# A helical minibinder against UPF0310 protein D9V29_05630

Let's begin with a tyrosine. It sat on a helix of our target, the UPF0310 protein D9V29_05630 from Microbacteriaceae, offering a ring to pack against and a hydroxyl for hydrogen bonding. The first and third helices of a 63-residue minibinder both reached it.

The target sequence was: MAIRFWLAVASRDHVRSAVDQGIAQVNHGSRAGLDSMGESDGLVYYSPKTEYPDGEPLKHFTAIGRIASNELYQALSLDRRPWRRKVDWDLSAEPAPIRPLLGALDFTRNAPNWGYQLRGGLIELSRHDFEIVRDAMRRPSPDDRRYPEERHWL

The binder started as: DEFEEQYEELLRELREVRDEHPERFARFVERNFGVAAESFDAATIPRGDLFEAAGAFLAEQRQ

A model of the two together, with the target as the first chain:
């Protein structure tokens, strides 16, 4: 099976929790979207806002990683018993804004309706788009990391 | 034509949230477009802006 790439929508605070636990959850912990994923698939979170329901606008990609195994499991000890996948998150990734990338991403660059595509909370990305987001989140050079005011704590 | 169908579906989904969760809808409208919910008129908003704001709002209802 070919490697696939995914974009999920969640607030930054939800994403921070998912990264801390090494997992992914989508669409209120539903199974359907996760069921389509496989080991080594790429996964990106996009966060329109800092928190749900009443956060500040953010509009950044906030996490990037790879599905760690084919295991799909339900967290039965949690109240809503959400379905989860384990993810090898790139802990060095920096949040990256979507706006400068709108001209480059396949799902946005000739699609005035790209925001509509996200309404379901999960879409498939091209490899091209995943790689553009990955590169944007890695920051292009050590020069960007040499200025103390640009360091990110956690 | 595909975009027109998506636009109509977006409006239908927004109306469903308005009917089920009027406070959430009112907050969404006010924060994104600066008007009261009863003054909201999708036809006056550039469709790209509406798709972006409403797409994010609807995704959040599923979080």
């Amino acid at each position: 099976m070919a490697i696939r790439f995914w974009l999920a929508v969640a607030s930054r605070d939800h994403v921070r929790s998912a990264v801390d636990q090494g997992i992914a959850q989508v669409n209120h912990g539903s199974r359907a979207g996760l069921d389509s994923m496989g080991e080594s698939d790429g996964l990106v979170y996009y966060s329109p806002k800092t928190e749900y329901p009443d956060g500040e606008p953010l509009k950044h990609f906030t996490a990037i990683g790879r599905i760690a195994s084919n295991e799909l499991y339900q967290a039965l000890s949690l109240d809503r018993r959400p379905w989860r996948r384990k993810v090898d998150w790139d802990l060095s990734a920096e949040p990256a804004p979507i706006r400068p990338l709108l001209g480059a991403l396949d799902f946005t660059r000739n699609a005035p309706n790209w925001g509509y595509q996200l309404r379901g909370g999960l879409i498939e990305l091209s490899r091209h788009d995943f790689e553009i987001v990955r590169d944007a989140m890695r920051r292009p050079s050590p020069d960007d990391r040499r200025y103390p005011e640009e360091r990110h704590w956690l | 034509d595909e975009f027109e169908e998506q636009y109509e579906e977006l409006l239908r989904e927004l109306r469903e949230v308005r009917d089920e969760h009027p406070e959430r809808f009112a907050r969404f409208v006010e924060r994104n477009f600066g008007v009261a919910a009863e003054s909201f008129d999708a036809a006056t908003i550039p469709r790209g802006d509406l798709f972006e704001a409403a797409g994010a709002f609807l995704a959040e209802q599923r979080q």

The structures and the binding outcomes alike were computational predictions, not measured in any experiment. Each mutant was compared with the parent sequence, meaning the best design up to that point.

## 1. F to L at position 57

The model said that F to L at position 57 strengthened the interface. Neither side chain, on the binder's third helix, made lasting contact with the target, so the benefit was presumably indirect. Elsewhere, binder F51 gained a backbone hydrogen bond with target Y116, and binder E13 traded a salt bridge with target R119 for a hydrogen bond to Y116. L57 was carried forward.

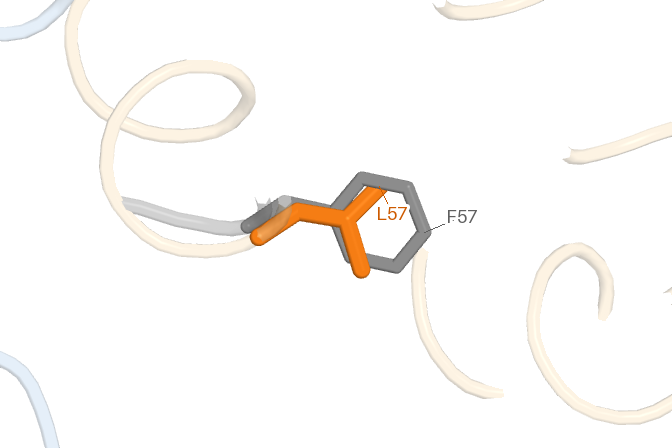
F to L at position 57, old side chain gray and new orange, with no target residue (blue in close-ups) near enough to draw. Dashes in these pictures mark polar contacts in a single prediction; the text follows the consensus of the predictions, so the two can differ.

## 2. E to M at position 52

Compared with the parent sequence, E to M at position 52 produced far looser predicted binding. From the third helix, E52 had formed salt bridges with target K59 and R99 and rested against K59 and W114. Methionine offered length without charge, and the binder could no longer be placed reliably. E52 stayed.

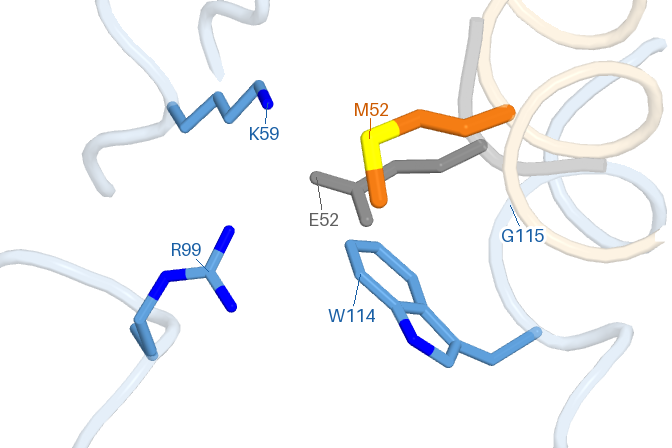
E to M at position 52, with target K59, R99 and W114.

## 3. Positions 51, 52 and 60

After F to L at position 51, E to R at position 52 and E to V at position 60, the binder was predicted to bind far more loosely. Its placement became uncertain. F51 had lain against target N113 and Y116, while E60 had paired with target K49. An arginine facing target K59 and R99 plausibly brought repulsion, but the blame could not be divided. All three mutations were dropped.

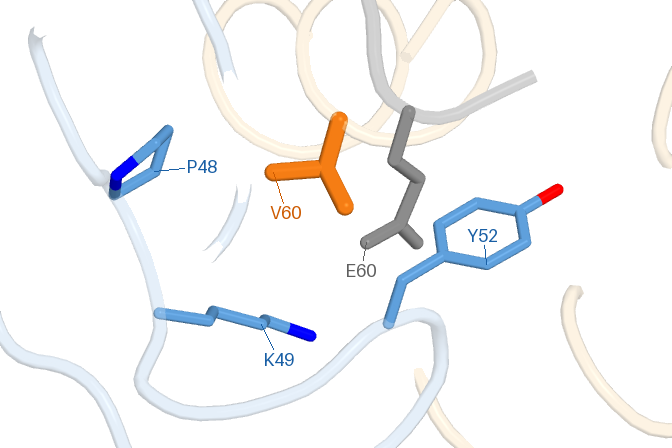
E to V at position 60, with target P48, K49 and Y52.

## 4. E to I at position 52

If E to I at position 52 was introduced, binding was expected to weaken. The setback was smaller than with methionine, though again no dependable complex emerged. A branched hydrocarbon might suit target W114, but it had no charge to offer K59 or R99. The parent sequence stood.

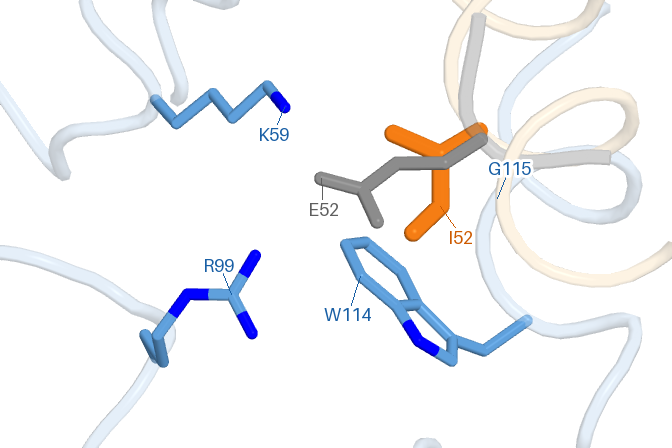
E to I at position 52, beside target K59, R99 and W114.

## 5. E to S at position 52

E to S at position 52 went down as a large predicted regression from the parent sequence. The model found no convincing arrangement for the pair. Serine is polar but short and neutral, so polarity alone apparently could not replace the salt bridges to target K59 and R99. The mutant was discarded.

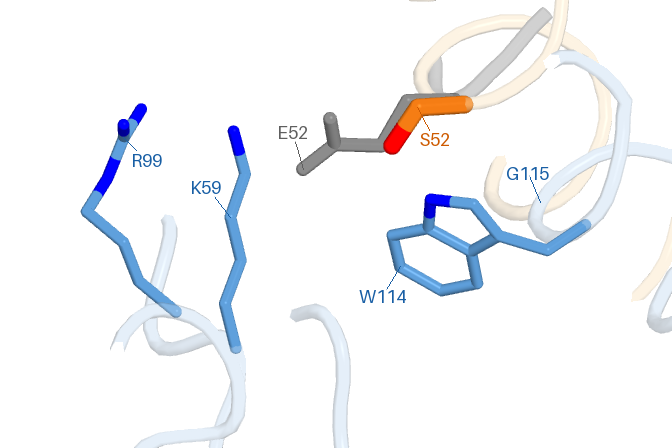
E to S at position 52, near target K59, R99 and W114.

## 6. G to S at position 55

With G to S at position 55, the modeled binder held the target less avidly. This third-helix glycine had only grazed target G115, Y116, L118 and R119, yet serine left the docking unresolved. I would infer that the helix passed too close to the target to fit even a small side chain. Glycine was retained.

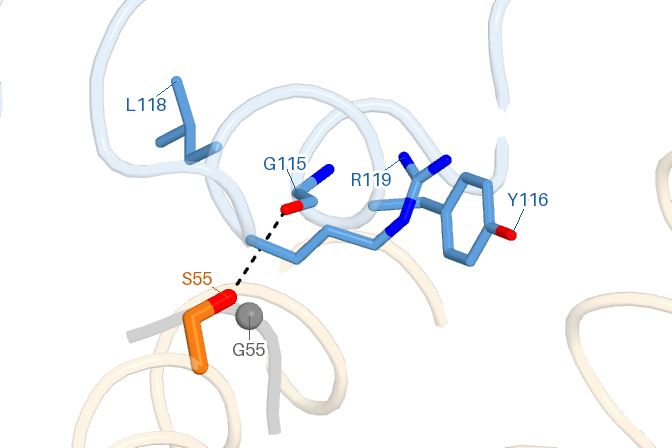
G to S at position 55, with target G115, Y116, L118 and R119.

## 7. E to D at position 52

According to the model, E to D at position 52 weakened the interface. Aspartate still leaned on target W114 but lost the salt bridges to K59 and R99. It has the same charge on a chain one carbon shorter, which suggested that reach mattered as well as charge. Glutamate remained.

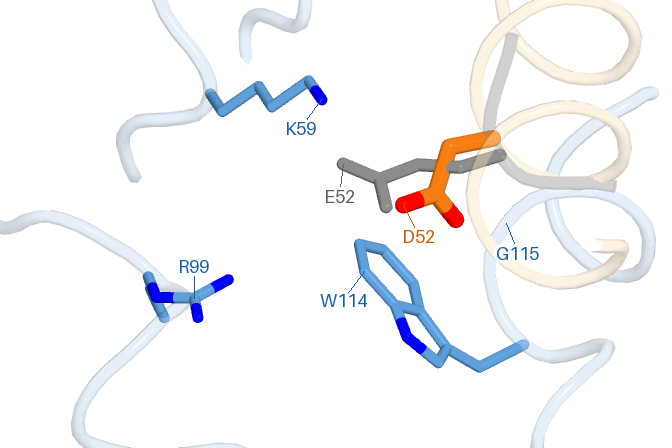
E to D at position 52, alongside target K59, R99 and W114.

## 8. R to E at position 31

R to E at position 31 gave tighter predicted binding than the parent sequence. On the second helix, arginine had paired with target D54, whereas glutamate paired with target K49, which lost its bridge to binder E60. This target loop offered both charges, and the lysine was perhaps the better partner from here. E31 joined the parent sequence.

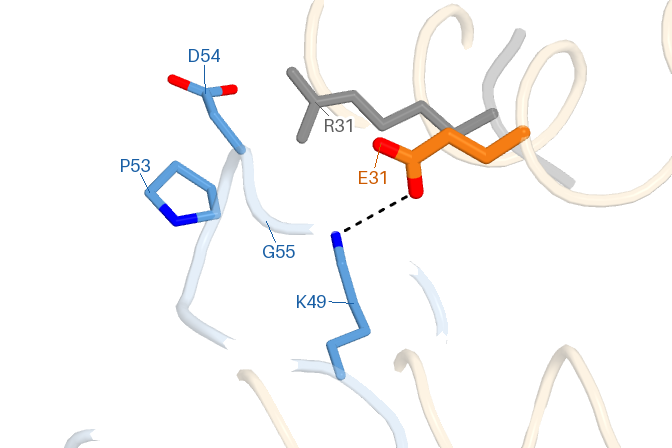
R to E at position 31, with target K49, P53 and D54.

## 9. G to I at position 55

After G to I at position 55, the binder was expected to bind much more loosely. Where glycine had skimmed the target around G115 and Y116, isoleucine left no trustworthy fit. The penalty exceeded serine's, as one would expect if a larger side chain crowded a narrow gap more severely. The mutation was rejected.

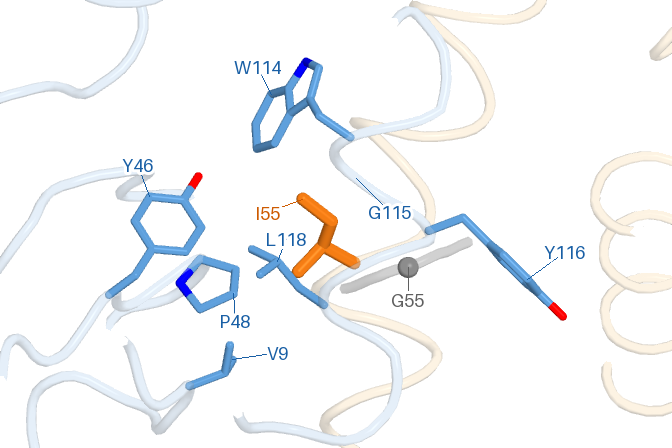
G to I at position 55, among target V9, Y46, P48, W114, G115, Y116 and L118.

## 10. A to Y at position 59

Once A to Y at position 59 was introduced, computed binding weakened sharply. The alanine, late in the third helix, had nestled against target V9 and R119. Tyrosine also reached target H28, Y52 and G121 and hydrogen bonded to the V9 backbone. However, backbone hydrogen bonds from binder L10 to target Y116 and from binder R62 to target H28 disappeared. The ring seemed to gain its contacts by unseating others, and A59 stayed.

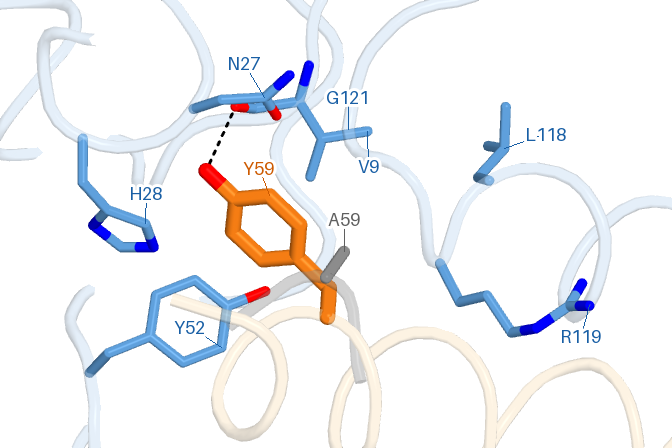
A to Y at position 59, with target V9, H28, Y52, R119 and G121.

## 11. A to F at position 59

For A to F at position 59, the prediction was a regression from the parent sequence, though milder than tyrosine's. Phenylalanine added packing with target Y52 and G121, but binder L10 and R62 lost the same backbone bonds. That pointed to the ring's bulk, since the losses occurred without a hydroxyl. This mutant was set aside.

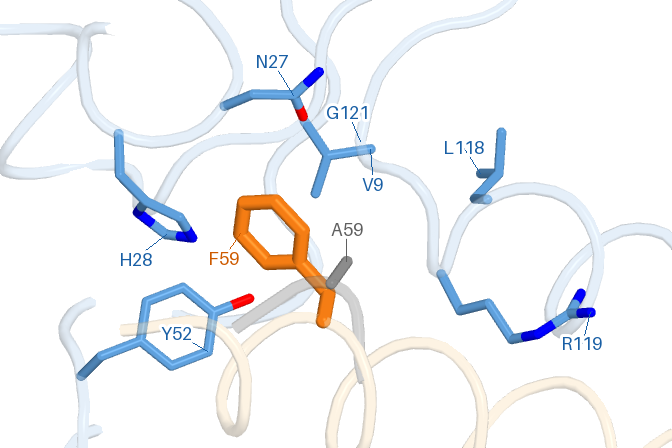
A to F at position 59, beside target V9, Y52, R119 and G121.

## 12. Q to M at position 61

With Q to M at position 61, the binder was predicted to grip the target more avidly. Near the end of the third helix, Q61 had made a backbone hydrogen bond to target H28, while methionine found no regular partner. Farther off, binder E9 gained packing with target Y116 and a salt bridge with R119. The local contacts did not explain the gain, but M61 was kept.

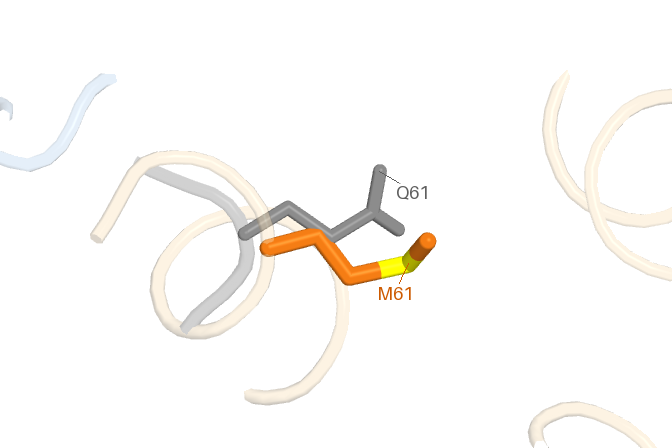
Q to M at position 61, with no target residue close enough to show.

## 13. A to T at position 59

The model said that A to T at position 59 greatly weakened the interface. Threonine still touched target V9 and hydrogen bonded to the L118 backbone, but gave up alanine's packing and backbone hydrogen bond with R119. Even a modest branch appeared too much here, and threonine also suits helices less well. The parent sequence was unchanged.

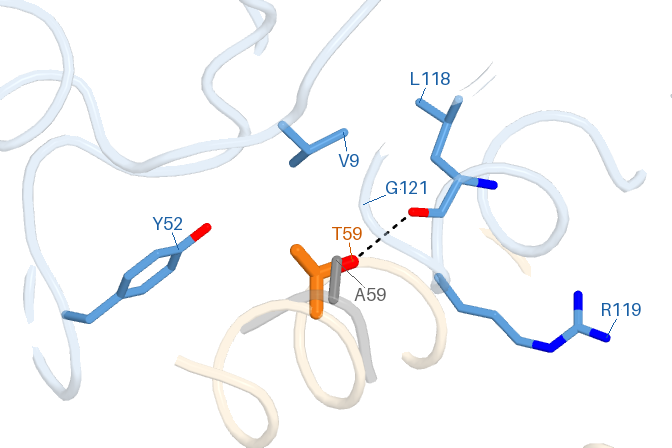
A to T at position 59, near target V9, L118 and R119.

## 14. Positions 3, 6 and 29

Together, F to E at position 3, Q to H at position 6 and V to A at position 29 produced tighter computed binding than the parent sequence. On the first helix, E3 kept phenylalanine's contact with target P112 but not with N113. H6, like glutamine, hydrogen bonded to target N113 and lay against Y116. Position 29, on the second helix, had no persistent target contact either way.

Binder A54 and L58 also settled against target Y116, and binder E9 replaced E13 in hydrogen bonding to it. This mutant alone could not assign the credit, and all three mutations went forward.

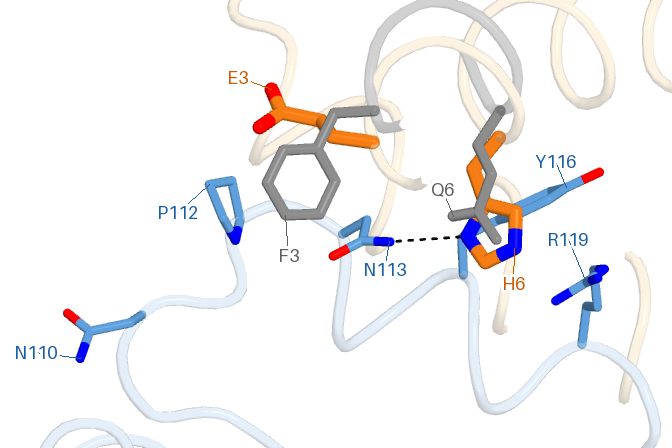
Q to H at position 6 and F to E at position 3, with target P112, N113 and Y116.

## 15. A to K at position 59

After A to K at position 59, predicted binding was far looser. Alanine's fit against target V9 and R119 gave way to a complex the model could not settle. Lysine probably overfilled the space, and its charge may have been unwelcome beside R119. Alanine was retained.

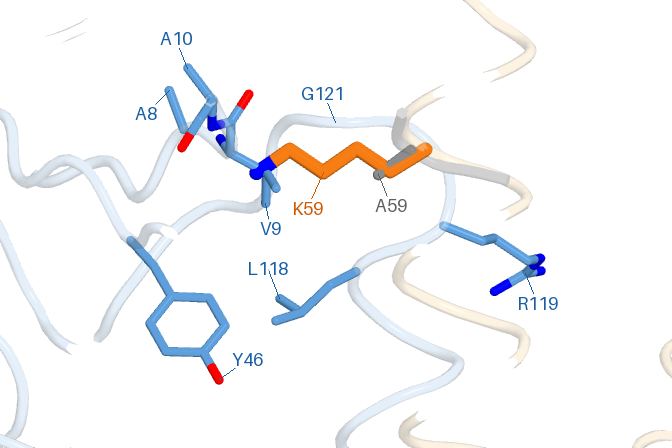
A to K at position 59, laid onto the parent sequence's pose, with target V9, L118, R119 and G121.

## 16. Positions 2, 52 and 62

If E to H at position 2, E to L at position 52 and R to T at position 62 were introduced, binding was expected to weaken greatly. No reliable docking remained. E2 had only brushed target N113, while R62 had hydrogen bonded with target H28 and G120. Losing the E52 salt bridges was a plausible cause, given the single mutants, though the other changes may have contributed. None was kept.

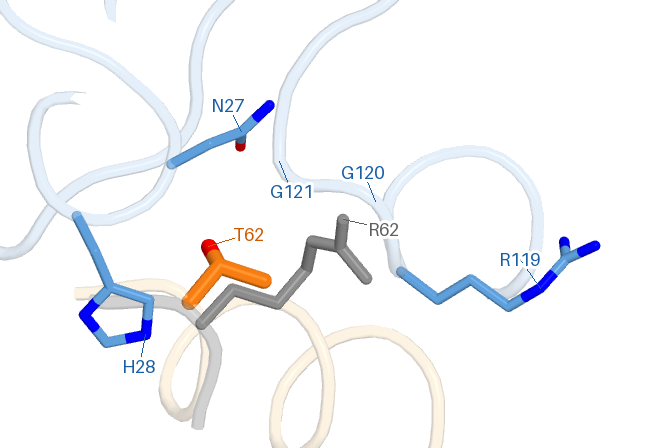
R to T at position 62, with target N27, H28 and G120.

## 17. E to G at position 60

E to G at position 60 registered as essentially no predicted change from the parent sequence. E60, by then paired with target K49 again, had also rested on Y52. Glycine lost the bridge and scarcely reached Y52, while binder Q63 shifted to target A10 and S11. Those new contacts may have compensated, or binder E31 may have sufficed for K49. E60 stayed.

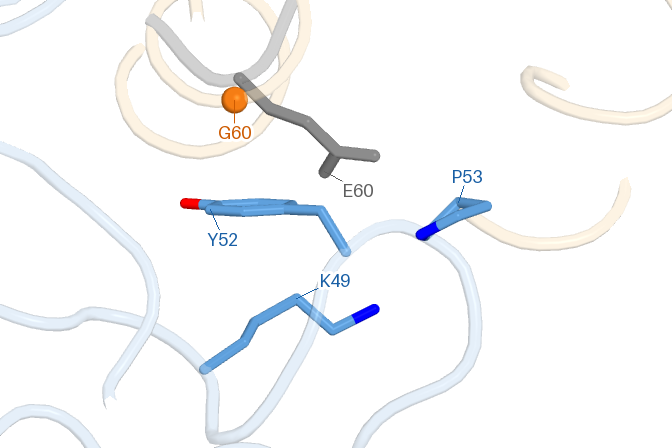
E to G at position 60, with target K49, Y52 and P53.

## 18. E to F at position 3

With E to F at position 3, the modeled binder bound far less avidly. Restoring phenylalanine recovered packing with target N113, yet target Y116 lost its hydrogen bond from binder E9 and its contact with binder A54. This reversal isolated position 3 and supported glutamate in this background, perhaps because it let the helices sit better around Y116. E3 remained.

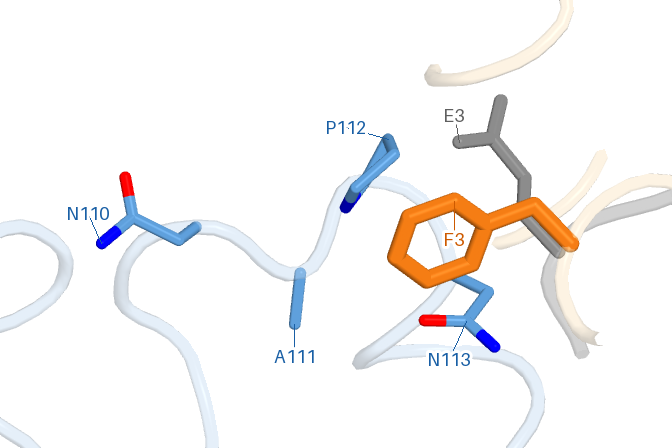
E to F at position 3, with target P112 and N113.

## What the predictions favored

The best design was mutant 14, with E3, H6, A29, E31, L57 and M61 differing from the start. Its interface was modeled with confidence, and its predicted binding was far better than the starting design's.

Its sequence was: DEEEEHYEELLRELREVRDEHPERFARFAEENFGVAAESFDAATIPRGDLFEAAGALLAEMRQ

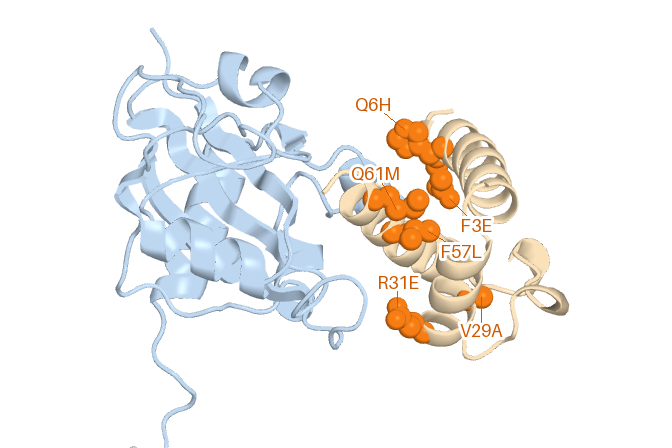
The final complex, target pale blue and binder pale orange, with side chains that differ from the start as orange spheres.

So what did this target want? The predictions favored a third helix with glutamate at position 52, long enough to reach target K59 and R99, glycine at position 55, and alanine at position 59 against target V9 and R119. Binder H6, E9, L10, F51, A54 and L58 gathered around our opening tyrosine, target Y116, and the backbone of binder R62 held target H28, although none of these was tested alone.

Around that core, the predictions preferred glutamate over phenylalanine at position 3, and glutamate over arginine at position 31, facing target K49. They also favored leucine at 57 and methionine at 61 without steady target contact, while position 60 tolerated losing its side chain. The changes to avoid were neutralizing or shortening E52 and adding bulk at 55 or 59, even where a larger side chain touched more of the target.